The surface this antibody Fv covers on its target, a MaoC-like domain-containing protein, consists mostly of β-strands, where charged side chains lie among nonpolar ones.

Target sequence: MSTSEITPGYTIPSFVVDPVDGEHIRQIALILDDPNPIHFDLHAVAAAGMGDREINQGGSTMAYIIDMITSWAGTRSALQRIKCRFRDNVRAGDVVTAGGTVLEVTGGGDNRRALCEVWVDRGDGTRVIDGTVVVAIPEE

Starting heavy and light variable domains: VH: QVQLVQSGAEVKKPGASVKVSCKAFGYNFTEYMLHWVRQAPGQGLEWVGWIIPSNGITRYAQKFQGRVTMTRDTSISTAYMELSRLRSDDTAVYYCARNESFGLDNYLDYWGQGTMVTVSS VL: DIQMTQSPSSVSASVGDRVTIACQASQSVDEYLNWYQQRPGKAPQLLIYKASTLASGVPSRFSGSGSGTDFTLTINSLQPEDFATYYCQQDWTLDWTFGGGTKLEIK

A model of the two together, with the target as the first chain:
Amino acid sequence: MSTSEITPGYTIPSFVVDPVDGEHIRQIALILDDPNPIHFDLHAVAAAGMGDREINQGGSTMAYIIDMITSWAGTRSALQRIKCRFRDNVRAGDVVTAGGTVLEVTGGGDNRRALCEVWVDRGDGTRVIDGTVVVAIPEE
Amino acid sequence: QVQLVQSGAEVKKPGASVKVSCKAFGYNFTEYMLHWVRQAPGQGLEWVGWIIPSNGITRYAQKFQGRVTMTRDTSISTAYMELSRLRSDDTAVYYCARNESFGLDNYLDYWGQGTMVTVSS
Amino acid sequence: DIQMTQSPSSVSASVGDRVTIACQASQSVDEYLNWYQQRPGKAPQLLIYKASTLASGVPSRFSGSGSGTDFTLTINSLQPEDFATYYCQQDWTLDWTFGGGTKLEIK
């Protein structure tokens, strides 16, 4: 990426998941040894009052932000810090979009970094996660 | 020697505005975010908001949205907080304090001496 | 906003006592929790950051612990200068919040 264009107000290229795959939600629950049944048991989802589709893990929803940053920066090691709060659930079948903007740029050369505000929105306009990241953006 | 020096005490009537200044010494003013924190008499600390001095971007606590404006003048290393439509419950000591903008750990390491703002009819 | 609840609101203790102060967040703040000390009539001062790391110059009788939602500040062998009000504060979000404070008074 051309890092010279990255200044305060810069819009990070969005990352879209269309749709969130219920099988991936179940697979992630297995990999993480996550026993919470809302990720794989539709009776548990309904009993919890959360509708009729599998609920995404918070870590999987945050991973959409990580994927946006990694795709933008070209490497996972560029992500130096992520802090996010969860506001709402993501379900199997949802369309979600990760987005972000640069708040501040500091340093120069190999030490150049961006502080960014980031989020994930559902197709209905609901913000499901927001937070900040610090991303290495060394000069080319 | 890092130091934050604030303007003097203010007495205001309800409905007025107040502007408090915070002048920075001994460090690069644009490398640190500046926060405003207030404390009503006998009460706890309440975060008002922050400003990024290098570009002027701000964030305000929800309670103060629409009534607070934070600005800065980088040529004199000074930050300002203006609070409008004052009410008696805005009576407090107002502190400025800094944090390193890009530190992985964020905390307020140096504080100003505080500015007493009294709102009374 | 992430609400920070401190307990107790005040405590009376003697020089040499051990005191523990609690702070609870309304949602996880991981380890991003700071403690400040405010002596009467003075501005607050940083005491502990990232839950357990002592700020420069802070005596080893202070310690912090916890993660997620539950945090404690412990003061071993209280000294006269430790009678102050203590505040926790989260920096997990850009919208910072403080706890209500715990006033530590001499018995």
């Amino acid at each position: 990426m051309s890092t010279s264009e990255i200044t305060p107000g810069y819009t990070i290229p969005s990352f879209v998941v269309d749709p969130v795959d219920g099988e991936h939600i179940r697979q992630i629950a297995l990999i993480l040894d996550d026993p919470n049944p809302i990720h794989f048991d539709l009776h548990a989802v309904a009993a919890a009052g959360m509708g009729d589709r599998e609920i995404n893990q918070g870590g999987s929803t945050m991973a959409y932000i990580i994927d946006m940053i990694t795709s933008w920066a070209g490497t996972r090691s560029a992500l130096q810090r992520i802090k996010c709060r969860f506001r709402d659930n993501v379900r199997a079948g949802d369309v979600v979009t990760a987005g972000g903007t640069v708040l501040e740029v500091t340093g120069g050369g190999d030490n150049r970094r961006a502080l960014c505000e980031v989020w994930v929105d559902r197709g209905d306009g609901t913000r499901v996660i927001d937070g900040t990241v610090v991303v290495a953006i060394p000069e080319e | 020697q890092v130091q934050l020096v604030q303007s003097g005490a203010e007495v205001k009537k309800p409905g007025a505005s107040v502007k408090v200044s915070c002048k920075a010494f001994g460090y690069n003013f644009t490398e640190y975010m500046l926060h405003w924190v207030r404390q009503a008499p006998g009460q706890g600390l309440e975060w008002v908001g922050w400003i990024i001095p290098s570009n002027g971007i701000t964030r305000y606590a929800q309670k103060f949205q629409g009534r607070v404006t934070m600005t800065r003048d980088t040529s004199i290393s000074t930050a300002y907080m203006e609070l409008s439509r004052l009410r008696s419950d805005d009576t407090a000591v107002y502190y400025c304090a800094r944090n390193e903008s890009f530190g992985l750990d964020n905390y307020l390491d140096y504080w100003g001496q505080g500015t007493m703002v009294t709102v009374s009819s | 906003d992430i609400q920070m609840t401190q307990s107790p609101s005040s405590v009376s203790a003697s020089v040499g006592d051990r005191v523990t102060i609690a702070c609870q967040a309304s949602q996880s703040v991981d380890e991003y929790l700071n403690w400040y000390q405010q002596r009467p009539g003075k501005a607050p001062q940083l005491l502990i950051y990232k839950a357990s790391t002592l700020a420069s110059g802070v005596p080893s009788r202070f310690s912090g612990s916890g993660s997620g939602t539950d945090f404690t500040l412990t003061i071993n062998s209280l000294q006269p200068e430790d009678f102050a009000t203590y505040y926790c504060q989260q920096d997990w979000t850009l919208d910072w919040t403080f706890g209500g404070g715990t006033k530590l008074e001499i018995k």

Numbering is sequential along each chain, and antibody residues are marked heavy or light. All structures and effects come from computation, not experiment.

At the start, the heavy chain covers target Leu103 to Thr106 and Arg113 to Leu115, and forms a salt bridge to target Glu117. The light chain lies along target Lys83 to Arg85. Each mutant is built on and compared with the reference, the best design so far.

## Mutant 1: light 92

Light Trp92Leu makes the antibody bind far better in the prediction. In CDR-L3, the tryptophan lies against target Lys83 and Cys84 and hydrogen-bonds to the latter's backbone. Leucine gives up that bond and rests against target Cys84 and Arg85. Elsewhere, light Ile2 gains contact with target Arg85, light Leu94 with target Glu117, and heavy Leu104 with target Arg113. A smaller nonpolar side chain may let the surfaces settle closer together. This mutant becomes the reference.

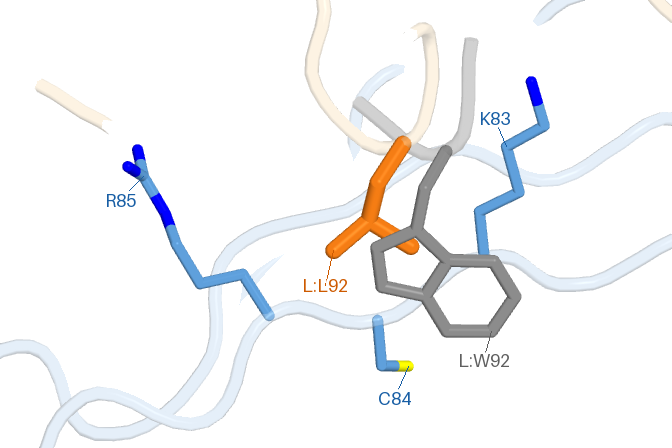
Light Trp92Leu is shown with the old side chain gray, the new one orange, and target Lys83, Cys84 and Arg85 blue. Here and below, any dashes link polar atoms that lie close in one sampled model; the text follows the consensus of the predictions, so the two can differ.

## Mutant 2: heavy 59, light 32

The heavy Arg59His + light Tyr32Lys mutant is predicted to bind far less strongly than the reference. It yields no reliable pose, so only the old contacts offer clues. Histidine, short and mostly neutral, is unlikely to keep the arginine's salt bridge to target Glu117, while lysine puts a positive charge where tyrosine lay against target Lys83.

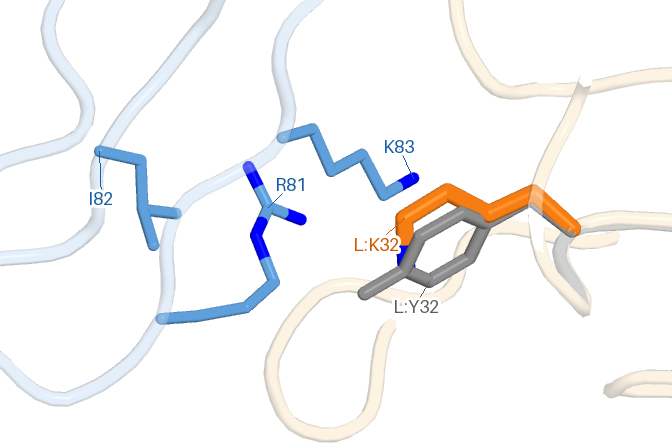
Light Tyr32Lys is overlaid on the reference pose beside target Arg81, Ile82 and Lys83.

## Mutant 3: heavy 52 and 104

Modelling places heavy Ile52Val + heavy Leu104Asp below the reference. Valine keeps the isoleucine's contact with target Glu104 but no longer reaches target Leu103. Aspartate gives up the leucine's packing against target Arg113 and Val134 and only grazes target Arg81 and Lys83. Two hydrogen bonds to target Glu104 also disappear while one forms. Reduced nonpolar contact at either position could be responsible.

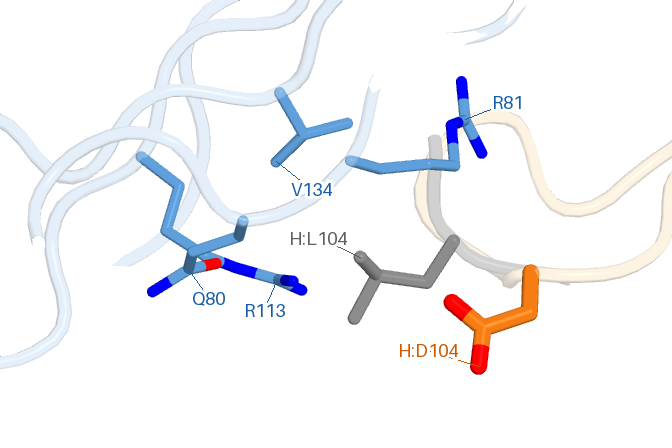
Heavy Leu104Asp appears with target Gln80, Arg81, Arg113 and Val134.

## Mutant 4: heavy 59, light 30

Heavy Arg59Asn + light Asp30Phe greatly weakens predicted binding, and the antibody's placement becomes uncertain. Light Asp30 only brushes target Cys84 in the reference, whereas heavy Arg59 makes a salt bridge that asparagine cannot. That loss is the likelier cause, though the added ring may contribute.

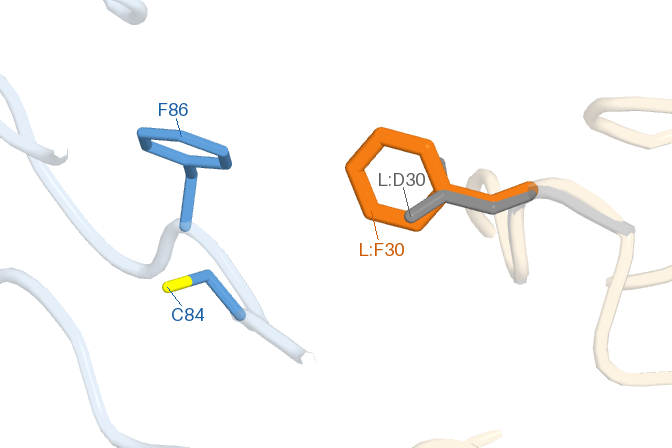
Light Asp30Phe is overlaid on the reference pose near target Cys84 and Phe86.

## Mutant 5: light 91

The model estimates that light Asp91Ser sharply diminishes binding. The aspartate holds target Lys83 through both a backbone hydrogen bond and a salt bridge. No dependable structure emerges for the mutant, but serine is uncharged, which points to the salt bridge as the important loss.

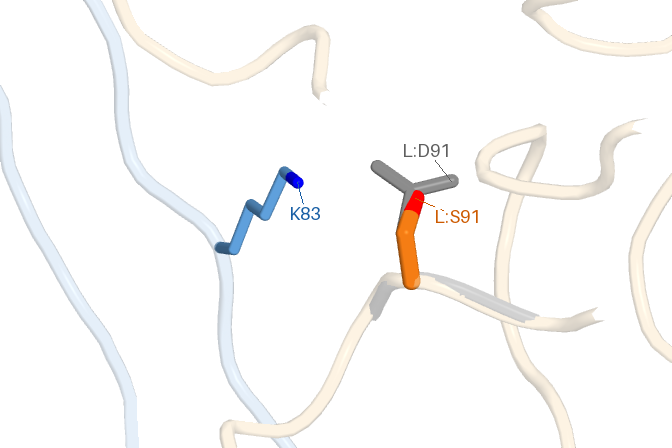
Light Asp91Ser is superposed on the reference pose beside target Lys83.

## Mutant 6: heavy 59

Heavy Arg59Met is expected to make the antibody bind far worse. Methionine is long and flexible like arginine but has no charge to offer target Glu117, and no trustworthy pose results. This substitution isolates the position and suggests that length alone cannot replace the ion pair.

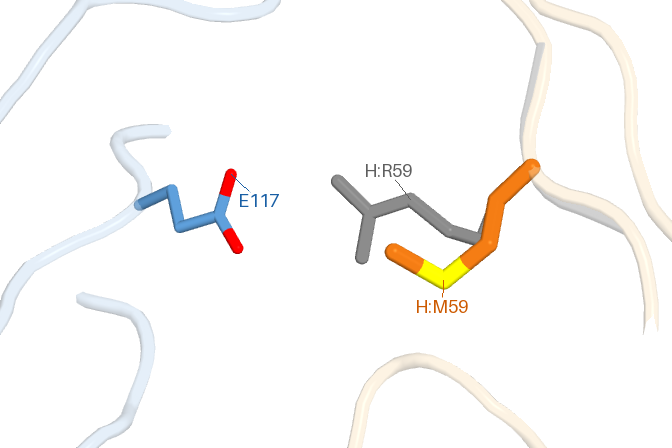
Heavy Arg59Met is superposed on the reference pose beside target Glu117.

## Mutant 7: light 92

The light Leu92Glu mutant binds, by computation, far less strongly than the reference. Glutamate stays against target Arg85 and adds a salt bridge to it, but loses the leucine's contact with target Cys84. Among other shifts, light Gln27 loses its packing against target Arg85. Stripping water from a carboxylate may cost more here than the new bridge repays.

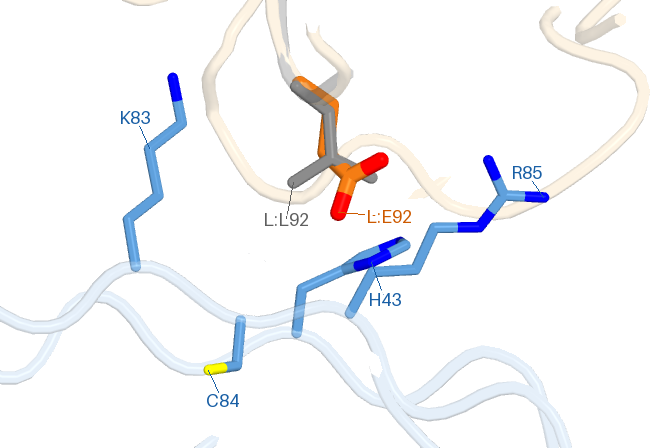
Light Leu92Glu appears with target Lys83, Cys84 and Arg85, the reference antibody laid onto the new pose.

## Mutant 8: heavy 59, light 32

The calculation puts heavy Arg59Leu + light Tyr32Phe far below the reference, with no settled pose. Phenylalanine preserves the ring that meets target Lys83, whereas leucine cannot bridge to target Glu117. Given mutant 6, losing the arginine is probably enough to explain the result, so the value of the tyrosine hydroxyl remains unknown.

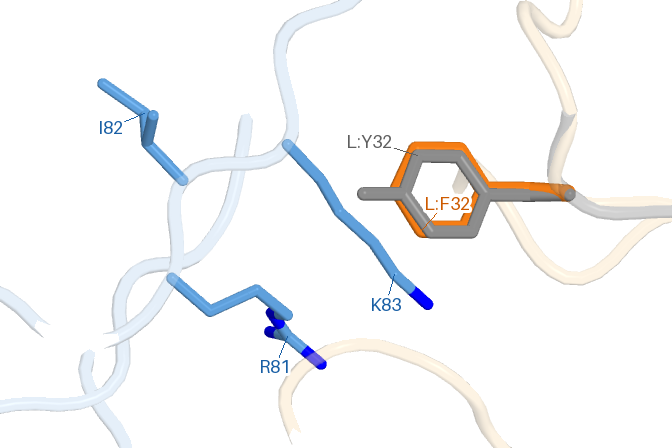
Light Tyr32Phe is overlaid on the reference pose with target Arg81, Ile82 and Lys83.

## Mutant 9: heavy 54, light 94

Heavy Ser54Asn + light Leu94His weakens modelled binding. Asparagine retains the serine's hydrogen bond to target Glu104, but histidine only skims target Glu117 and Thr132, where leucine packed. CDR-H3 contacts also rearrange, and heavy Gly103 loses its backbone hydrogen bond to target Arg81. Looser packing at light 94 is a plausible but unproven cause.

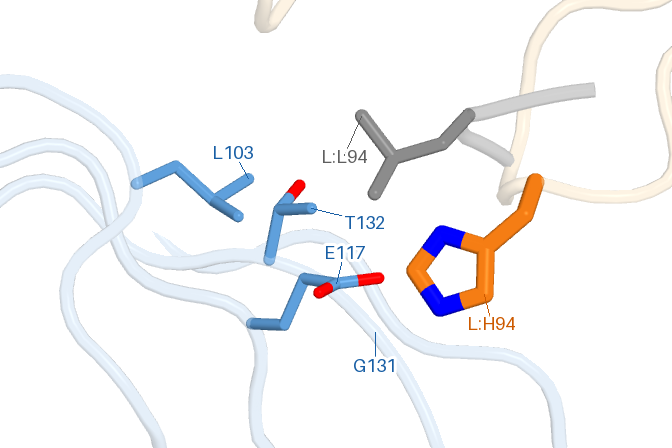
Light Leu94His is shown among target Leu103, Glu117, Gly131 and Thr132.

## Mutant 10: light 91

By the model's estimate, light Asp91Gln greatly diminishes binding. The complex cannot be placed reliably. Glutamine can form hydrogen bonds but, like serine, no salt bridge, strengthening the inference that target Lys83 needs a negative partner.

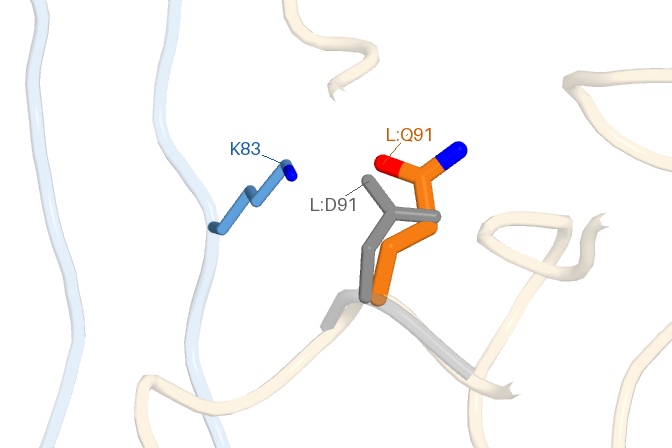
Light Asp91Gln is laid onto the reference pose next to target Lys83.

## Mutant 11: heavy 55

Heavy Asn55Arg makes the antibody a far worse predicted binder. This CDR-H2 asparagine touches target Pro8 and hydrogen-bonds to target Glu104 and the backbone of target Leu103. Arginine might seem a good partner for the glutamate, but it gives no credible pose and is probably too long to reproduce this compact arrangement.

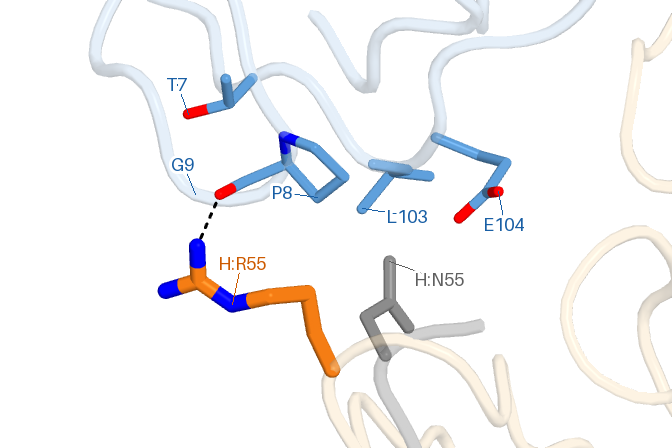
Heavy Asn55Arg appears with target Pro8, Gly9, Leu103 and Glu104.

## Mutant 12: heavy 28 and 33

The heavy Asn28Thr + heavy Met33Phe mutant is predicted to bind more strongly than the reference. Neither original residue contacts the target consistently, nor does the threonine, but phenylalanine reaches target Leu115. Heavy Ser101 replaces heavy Asn55 as a hydrogen-bond partner of target Glu104, and heavy Phe102 gains contacts with target Arg81 and Val105. The new ring against a nonpolar side chain is the likelier contributor, although it is not tested alone. Both substitutions enter the reference.

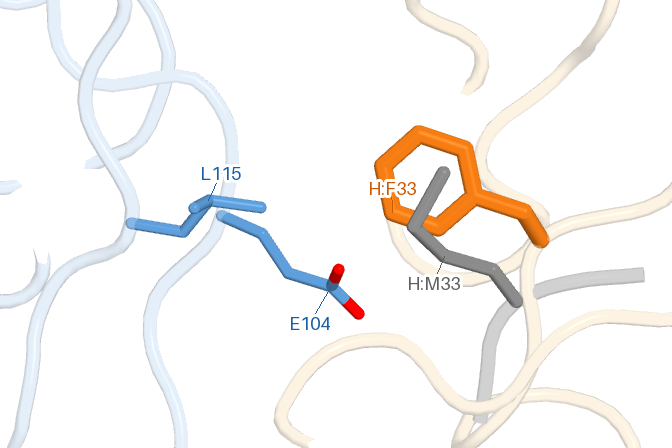
Heavy Met33Phe is shown with target Glu104 and Leu115.

## Mutant 13: heavy 57 and 102

Modelling ranks heavy Ile57Tyr + heavy Phe102Trp far below the reference. Tyrosine keeps the contact with target Leu103 and extends to target Pro8 and Gly9, hydrogen-bonding to the glycine backbone. Tryptophan, however, loses the phenylalanine's packing against target Arg113 and Val134 and its backbone hydrogen bond to target Arg81. Light Lys50 also comes close to the like-charged target Arg81. The larger ring may fit this patch poorly.

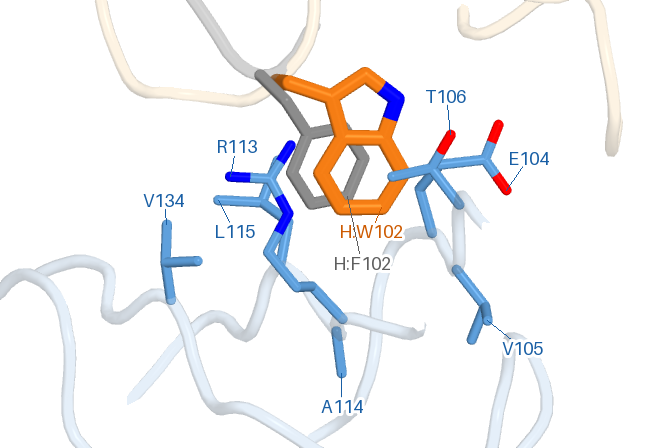
Heavy Phe102Trp appears with target Glu104 to Thr106, Arg113 to Leu115, and Val134.

## Mutant 14: heavy 30 and 102

Heavy Thr30Ile + heavy Phe102Val severely weakens computed binding and leaves the pose unresolved. Heavy Thr30 scarcely meets target Glu104, whereas heavy Phe102 spreads across the strands around target Val105 and Leu115. Valine is probably too small to cover that surface, though the two effects are not separated.

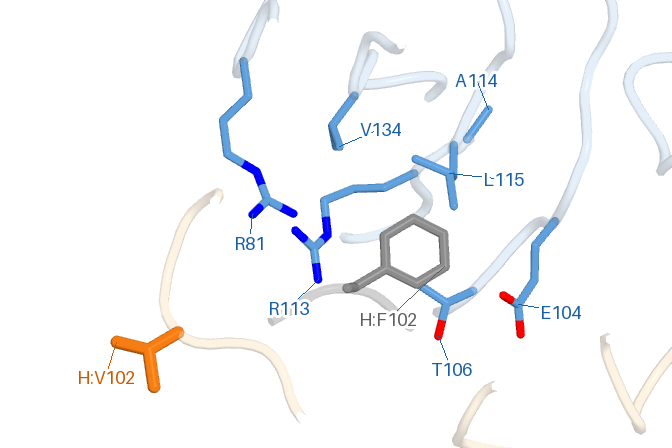
Heavy Phe102Val is overlaid on the reference pose near target Glu104, Arg113, Leu115 and Val134.

## Mutant 15: heavy 101 and 104

The model estimates that heavy Ser101Ile + heavy Leu104Glu boosts binding. Isoleucine trades the serine's hydrogen bond to target Glu104 for packing against it, and heavy Asn55 regains its bond to that residue. The new glutamate only grazes target Arg81, where leucine packed. Added packing, the restored bond or charge attraction could each help, but the contacts do not say which. Both substitutions are carried forward.

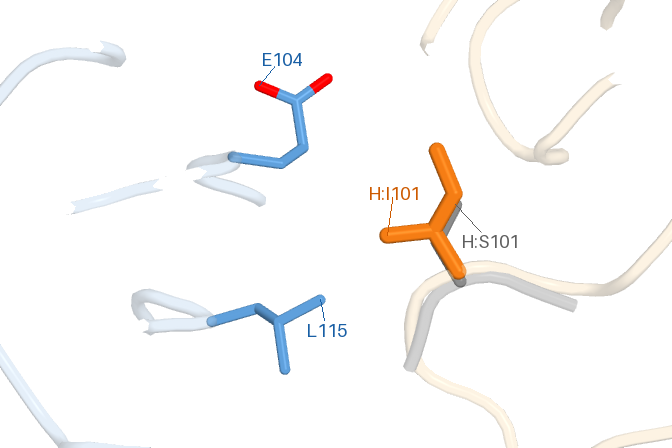
Heavy Ser101Ile is shown beside target Glu104 and Leu115.

## Mutant 16: light 92 and 94

Light Leu92Gln + light Leu94Ile is expected to make the antibody bind worse. Glutamine keeps contact with target Arg85 and adds target Cys84. Isoleucine merely brushes target Glu117, whereas leucine fitted against target Leu103, Glu117 and Thr132. Heavy Asn55 also loses its bond to target Glu104. Branching nearer the backbone may suit light 94 poorly, though polarity at light 92 could also matter.

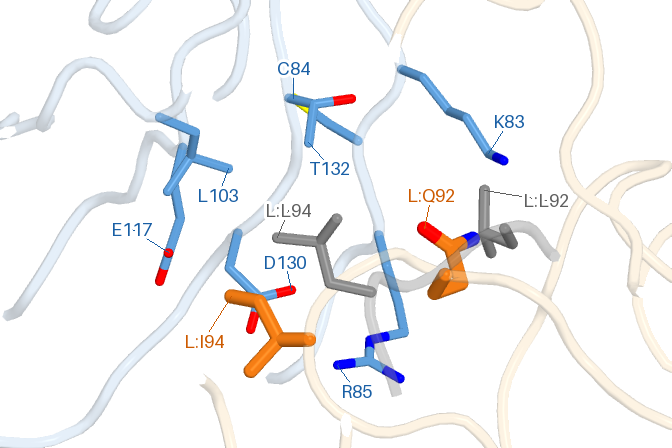
Light Leu92Gln + light Leu94Ile appears with target Cys84, Arg85, Leu103, Glu117 and Thr132.

## Mutant 17: heavy 55, light 92

The heavy Asn55Leu + light Leu92Trp mutant is computed to bind far less strongly than the reference, and no reliable complex emerges. A leucine side chain cannot make the asparagine's hydrogen bonds to target Leu103 and Glu104. The tryptophan, replacing a leucine that rests against target Arg85, reverses mutant 1. Either change could account for the result.

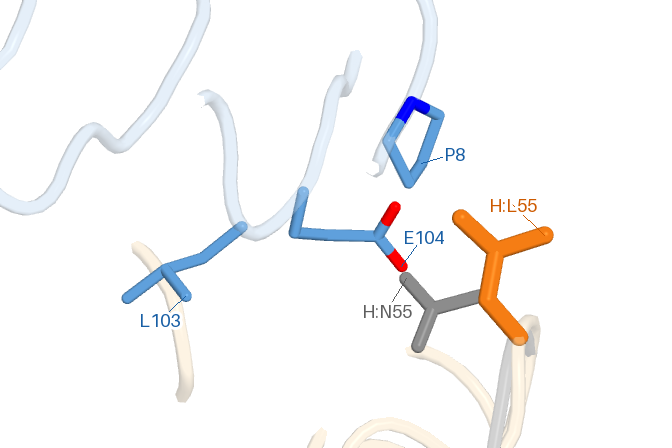
Heavy Asn55Leu is superposed on the reference pose with target Pro8, Leu103 and Glu104.

## What the target asks of a binder

Mutant 15 ranks highest in the series, with predicted binding far better than the start. It carries heavy Asn28Thr + Met33Phe + Ser101Ile + Leu104Glu and light Trp92Leu.

Final sequence: VH: QVQLVQSGAEVKKPGASVKVSCKAFGYTFTEYFLHWVRQAPGQGLEWVGWIIPSNGITRYAQKFQGRVTMTRDTSISTAYMELSRLRSDDTAVYYCARNEIFGEDNYLDYWGQGTMVTVSS VL: DIQMTQSPSSVSASVGDRVTIACQASQSVDEYLNWYQQRPGKAPQLLIYKASTLASGVPSRFSGSGSGTDFTLTINSLQPEDFATYYCQQDLTLDWTFGGGTKLEIK

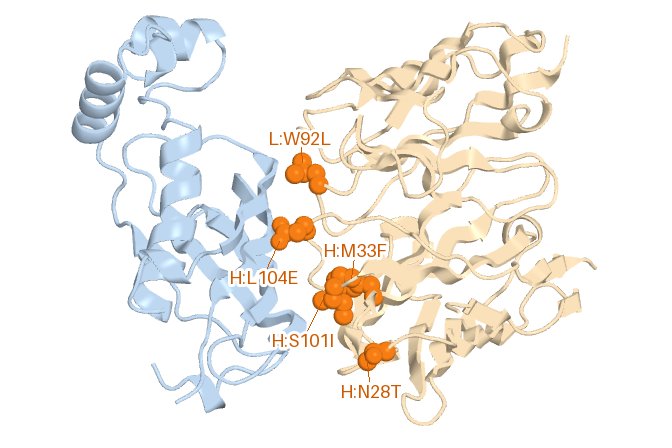
The final complex is shown with the target pale blue, the antibody pale orange, and side chains that differ from the start as orange spheres.

The predictions favor two charged anchors: arginine at heavy 59 for target Glu117 and aspartate at light 91 for target Lys83. They also favor a compact hydrogen-bonding asparagine at heavy 55, beside target Leu103 and Glu104, and a medium-sized nonpolar leucine at light 92, against target Arg85.

Paired substitutions give less certain support to phenylalanines at heavy 33 and 102 around target Leu115, isoleucines at heavy 52 and 101 against target Glu104, and leucine at light 94 against target Glu117 and Thr132.

The predictions disfavor neutralizing either anchor, placing arginine at heavy 55, putting tryptophan or glutamate at light 92 and, probably, enlarging or shrinking heavy Phe102. Beyond the anchors, a well-fitting side chain appears to count for more than an extra opposite charge.